The surface this binder covers is mostly helical, a patch of hydrophobic side chains bordered by many acidic ones. It belongs to a DUF2508 family protein from Lachnospiraceae, and the sequence shown may be just one domain.

Target sequence: MLTADDFLEETMAARVSQILEGDDRQAQELYGKQEAFIQGMEPDRKVQFEELIEDMIMWGARQCHLVYKAAFLDGLRLGHKAF

Starting minibinder, 85 residues: MSKLRLIALLLYELSGKLDKVADKTDDPKELLKAVEKLVKMAKKAAKEKGYKLTDDDLKRIKRRLKKFLARKAKKRGLPPEPYAS

Predicted starting complex, target first:
Amino acid sequence: MLTADDFLEETMAARVSQILEGDDRQAQELYGKQEAFIQGMEPDRKVQFEELIEDMIMWGARQCHLVYKAAFLDGLRLGHKAF
Amino acid sequence: MSKLRLIALLLYELSGKLDKVADKTDDPKELLKAVEKLVKMAKKAAKEKGYKLTDDDLKRIKRRLKKFLARKAKKRGLPPEPYAS
């Protein structure tokens, strides 16, 4: 059974993903640099590098999630005190 | 958005879901069943966003989720072997 806390966590994760899927010009330039860097690499090294990039993106998404949750809870505390 | 980034964000969400399942059970059969379900969800989610994940992409996602379970098992003092591909 999905608890209210589990629902909140899943909703926040989906929202983080949605925000990070947003496209911007600097992100496109970064992707181009990454592709240029791996050009000509041995196939097994290319796979290892791509897994590293995935881990870095997952790490960044996790950090966004933690900040989002902390800011959300801080906002609730401020609203509670206003009562 | 690049396919690499899409897969990474899917893994972020799927790892979170899998972590919750692993908090409720440490039975390898249940956890591996959850991995299969999550891989199917990833395929569907990608398709809804206009991306077609290849069989190799899905195998990679599955392998990465199994690695996650192996690391979690080691932290718990449990055998990681059921999750070795």

The binder lays its first helix across the target's Ala13, Val16, Leu20, Ile57, Met58 and Ala61, while its third helix faces the target's Glu51, Glu54 and Asp55. All structures here are computed, so every effect on binding is a prediction rather than a measurement. Each variant is built on the best design so far, called the template.

Would ordering A8M/E13Y give us a better binder than we have now? No, a far worse one is predicted. In the first helix, binder Ala8 sits against target Glu54 and Ile57, and binder Glu13 hydrogen-bonds to target Ser17. The variant has no reliable bound structure. Crowding by either larger side chain is plausible, but we cannot separate them.

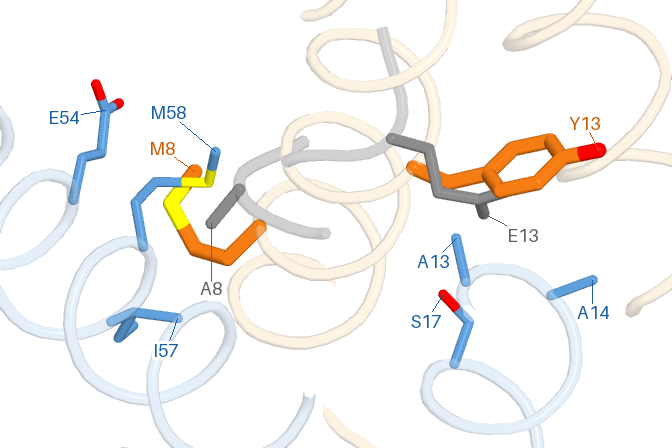
E13Y and A8M near target Ser17, Glu54 and Ile57, with old side chains gray, new ones orange and target residues blue. These views use one predicted model apiece and draw its polar contacts as dashes; the description keeps to bonds found in a majority of the models.

Relative to the template, should L9A/R60K raise or lower binding? Lower it sharply, the prediction says. Binder Leu9 covers target Leu20, Glu21 and Ile57, and Arg60, in the third helix, forms a salt bridge with target Glu54. No convincing complex emerges. Lysine keeps the charge whereas alanine gives up hydrophobic bulk, so L9A is the likelier cause.

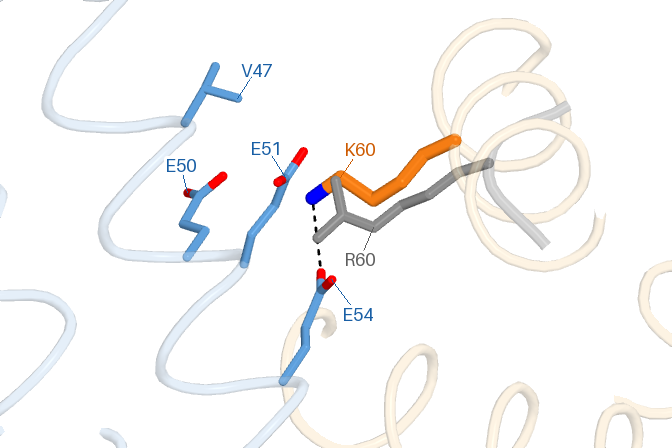
R60K beside target Glu50, Glu51 and Glu54.

If A8L/K49H were made, would you call the result stronger or weaker? Much weaker, as modelled, with no dependable pose. Leucine may not fit where binder Ala8 meets target Ile57. Meanwhile a mostly neutral histidine would struggle to replace the salt bridge from Lys49, in the binder's second helix, to target Glu21.

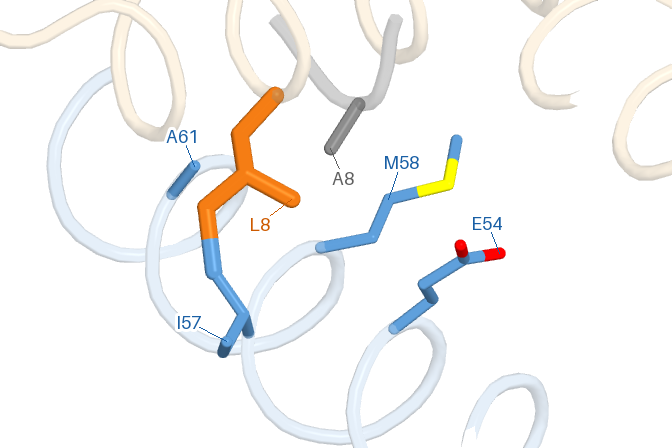
A8L among target Glu54, Ile57, Met58 and Ala61.

Does R60Y/R64H favour binding or disfavour it? It is predicted to disfavour it heavily. These third-helix arginines pair with target Glu54, and Arg64 also with target Asp55. The variant's placement is uncertain, perhaps because it withdraws so much positive charge from an acidic patch.

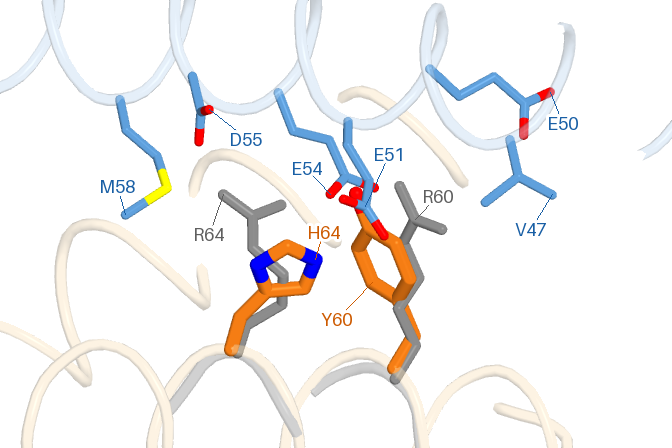
R64H and R60Y, laid onto the template's pose, near target Glu54 and Asp55.

How would you classify the effect of A8K/R63Y on affinity: enhancing, neutral or detrimental? Severely detrimental, by computation, with no trustworthy docking. Tyrosine cannot reproduce the salt bridge from binder Arg63 to target Glu51. Lysine at binder position 8 might seem to suit target Glu54, but it probably needs more room than alanine leaves.

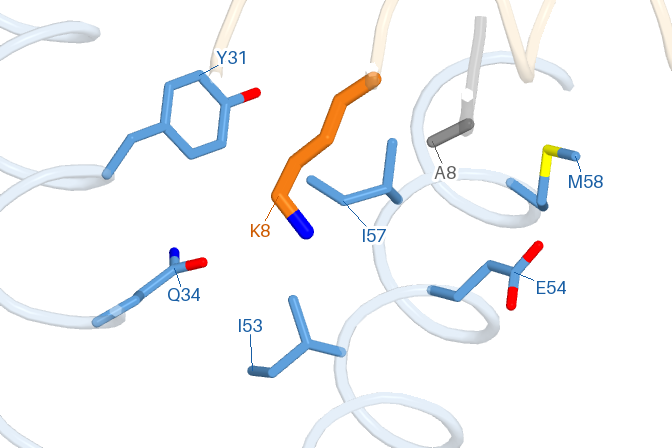
A8K near target Ile53, Glu54, Ile57 and Met58.

Would L4T/R63H be a better binder to order? No, it is expected to be about equivalent. Binder Leu4, early in the first helix, rests on target Glu50, Ile53 and Glu54, which threonine only grazes. His63 loses the link to target Glu51. Elsewhere, binder Arg5 loses its hydrogen bond to target Tyr31 and binder Leu9 leaves target Ile57, while binder Ser2 settles against that tyrosine. Apparently neither Leu4 nor Arg63 is essential.

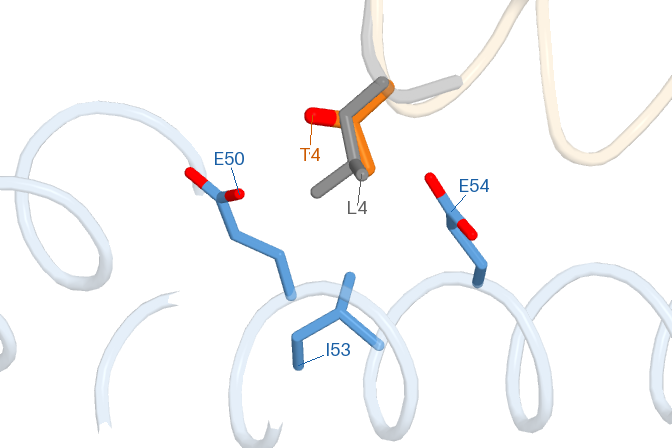
L4T facing target Glu50, Ile53 and Glu54.

Should we expect L4S/R60K to raise binding or lower it? Neither; predicted binding is about unchanged. Serine gives up most of binder Leu4's contact, while Lys60 keeps the salt bridge to target Glu54 and adds one to target Glu50. Since lysine is tolerated here, suspicion for the L9A/R60K result falls more firmly on L9A.

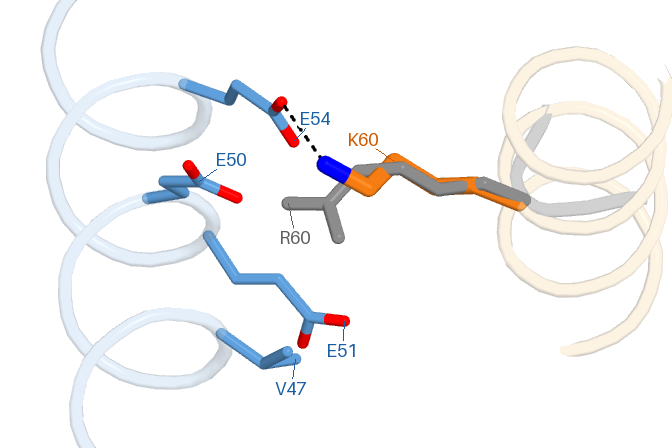
R60K near target Val47, Glu50, Glu51 and Glu54.

Would R5Y/R64F make a stronger or a weaker binder? Far weaker, in the prediction. Arg5, in the binder's first helix, hydrogen-bonds to target Tyr31 and the backbone of target Leu20, and binder Arg64 pairs with target Glu54 and Asp55. With rings in their place, no credible complex forms. Each substitution removes a flexible, positive side chain, and either could be responsible.

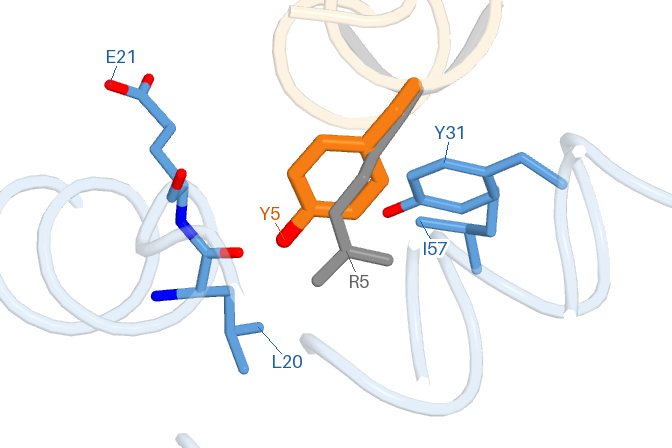
R5Y, laid onto the template's pose, near target Leu20, Glu21, Tyr31 and Ile57.

Is binding favoured or disfavoured by L4R/R5K? Favoured, according to the model, and this variant becomes the template. Like the leucine before it, binder Arg4 touches target Ile53, but it also hydrogen-bonds to target Gln34 and forms salt bridges with Glu35 and Glu50. Binder Lys5 gives up target Tyr31, keeps the Leu20 backbone bond and pairs with Asp23. The binder's Met1 and Ser2 gain contacts with target Asp23 and Tyr31, respectively. Better charge matching probably helps, though the substitutions share the credit.

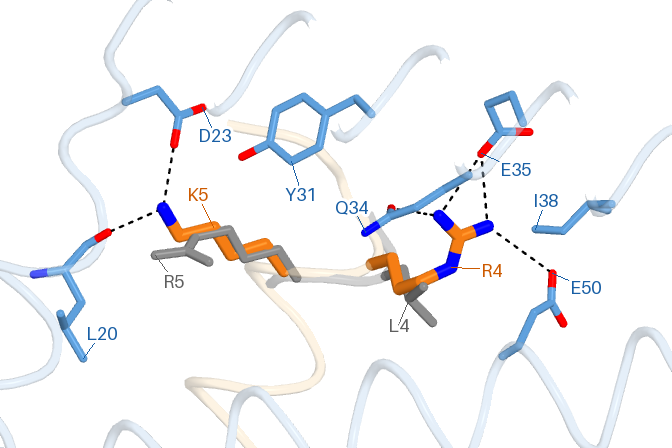
R5K and L4R among target Leu20, Asp23, Gln34, Glu35 and Glu50.

Is R4S/Y12A enhancing, neutral or detrimental? Strongly detrimental to predicted affinity. Serine abandons binder Arg4's polar network. Binder Tyr12, in the first helix, lies against target Ala13, Val16, Ala61 and Arg62 and hydrogen-bonds to His65, whereas alanine merely brushes Met58 and Ala61. Binder Glu13 also loses target Ser17. Serine at position 4 was tolerated earlier, which points toward the missing ring, though losing arginine may cost something too.

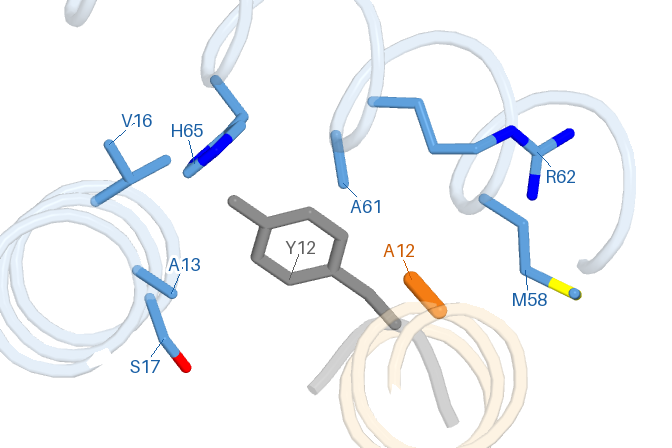
Y12A facing target Ala13, Val16, Met58, Ala61 and His65.

Would ordering K20N/V21I get us a better binder? Yes, a better one is predicted, and it becomes the template. Farther along the first helix, binder Lys20 has a salt bridge to target Asp6; asparagine rests against that residue and hydrogen-bonds to target Glu10. Binder Lys24 gains contact with target Met1. Neither valine nor isoleucine at binder position 21 steadily touches the target, and the contacts do not clearly explain the gain.

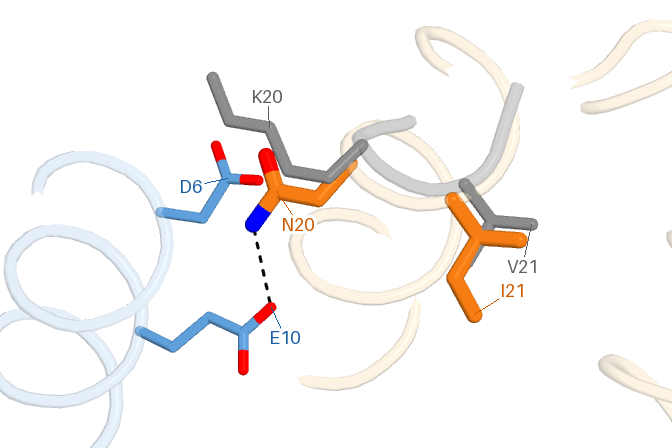
K20N and V21I, shown with target Asp6 and Glu10.

Against this template, would A8R/R64Y raise or lower binding? Lower it greatly, most likely, as modelling finds no secure pose. Arginine brings bulk to binder Ala8's spot against target Glu54 and Ile57, and tyrosine removes binder Arg64's charge beside target Glu54 and Asp55. Every replacement at these positions has accompanied a steep predicted loss, though always alongside another substitution.

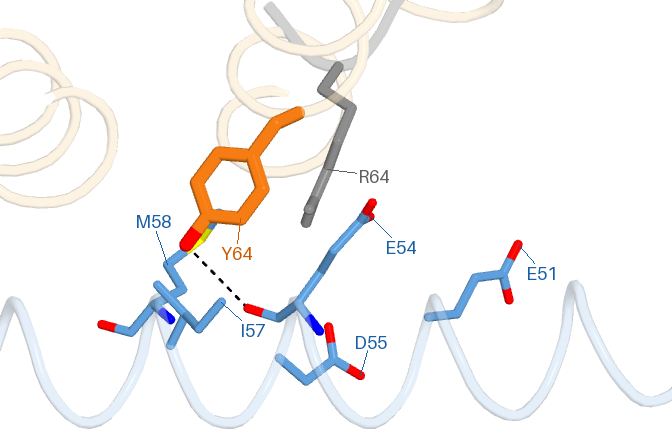
R64Y near target Glu51, Glu54, Asp55 and Met58.

With K5R/Y12R, would you call the binder stronger or weaker? Considerably weaker, as computed. Binder Arg5 regains target Tyr31 but lacks lysine's salt bridge to Asp23. Binder Arg12 still hydrogen-bonds to target His65 and adds a bond to the Ala13 backbone, yet loses Val16 and Arg62. Arginine at position 5 served in the starting design, so the likelier problem is a charge replacing the ring on a largely hydrophobic patch, near the target's own Arg62.

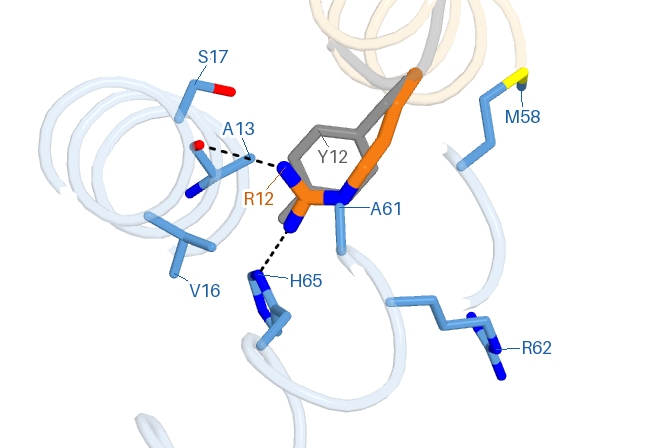
Y12R among target Ala13, Val16, Ala61, Arg62 and His65.

Does S2W/E13L favour or disfavour binding? It disfavours it, the model suggests. In the binder's opening loop, Ser2 touches target Tyr31; tryptophan extends this to Gln34 and Glu35, hydrogen-bonding to the latter. However, binder Leu13 cannot make glutamate's hydrogen bond to target Ser17, binder Met1 loses its bond to target Asp23, and binder Leu9 slips off target Ile57. These losses may outweigh the added surface.

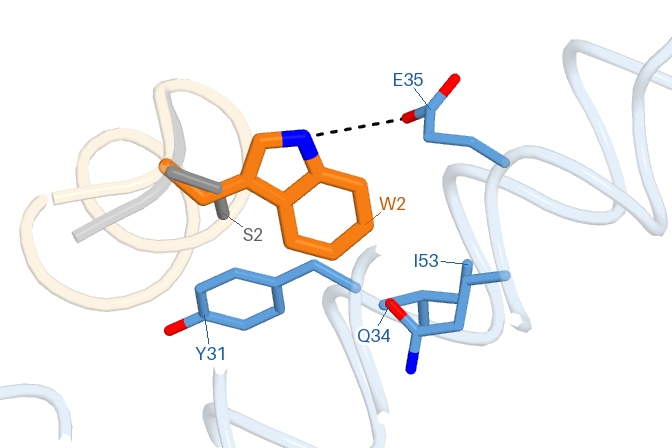
S2W beside target Tyr31, Gln34 and Glu35.

Where does L9I/E13A fall: enhancing, neutral or detrimental? Markedly detrimental, in the calculation. Isoleucine at binder position 9 keeps target Leu20 and Glu21 but trades Ile57 for Ser17, perhaps because it branches closer to the backbone than leucine. Binder Ala13 hardly reaches target Ser17 and loses glutamate's hydrogen bond. Either change could matter.

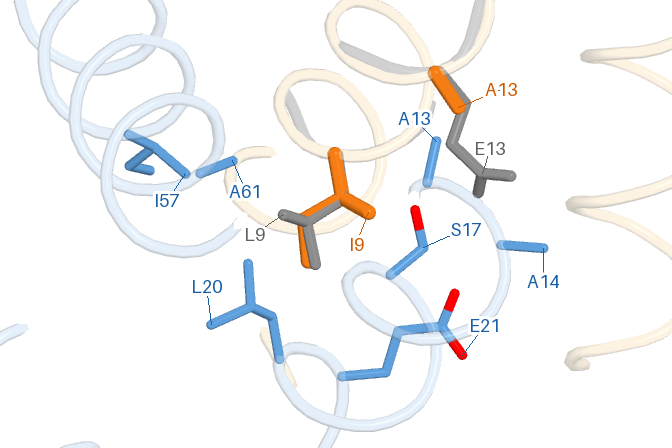
L9I and E13A near target Ser17, Leu20, Glu21 and Ile57.

Would Y12F/S15E be a better binder to order than the template? Yes, it is predicted to be better, and both substitutions are kept. Binder Phe12 retains tyrosine's neighbours and lies against target His65 without a hydrogen bond, suggesting that the ring matters more than the hydroxyl. A turn along the helix, binder Glu15 rests on target Met58, which serine scarcely reached, presumably using its longer carbon chain. We cannot apportion the gain between them.

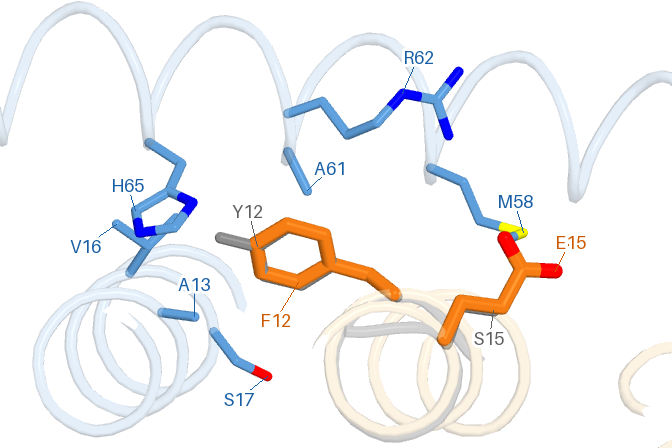
Y12F and S15E with target Ala13, Val16, Met58, Ala61, Arg62 and His65.

This variant is the best overall, carrying L4R/R5K/Y12F/S15E/K20N/V21I. Its interface is modelled with confidence, and its predicted binding is far better than that of the starting design.

Final sequence: MSKRKLIALLLFELEGKLDNIADKTDDPKELLKAVEKLVKMAKKAAKEKGYKLTDDDLKRIKRRLKKFLARKAKKRGLPPEPYAS

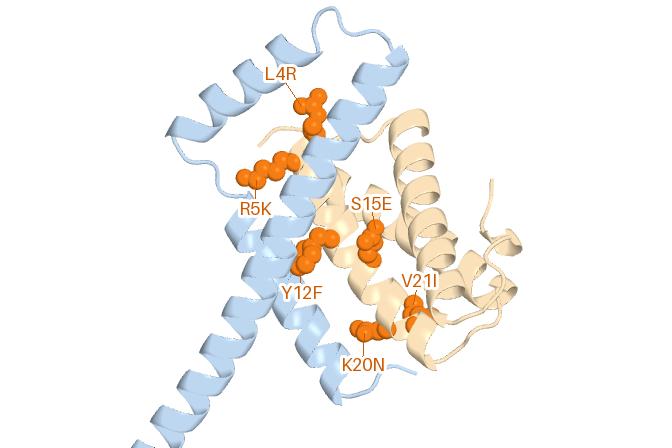
The final complex, with the target pale blue, the binder pale orange and side chains that differ from the start as orange spheres.

So what does this target want? At the centre, the predictions favour a close-fitting first helix on the binder: a small alanine at position 8 and leucine at 9 against target Ile57, and an aromatic ring at 12 over target Ala13, Val16 and Ala61. They also favour binder Glu13 bonding to target Ser17, with Glu15 against target Met58 and Asn20 by target Glu10 as parts of successful pairs.

Around the edge, they favour positive binder residues: Arg4 toward target Glu35 and Glu50, Lys5 toward Asp23, arginine or lysine at 60 toward Glu54, and Arg64 toward Glu54 and Asp55. Binder Arg63 appears more dispensable. With the caution that every substitution came with a partner, the predictions argue against enlarging position 8, shrinking or reshaping Leu9, removing the ring at 12, giving up Glu13, or trading the charge at 64 for a ring.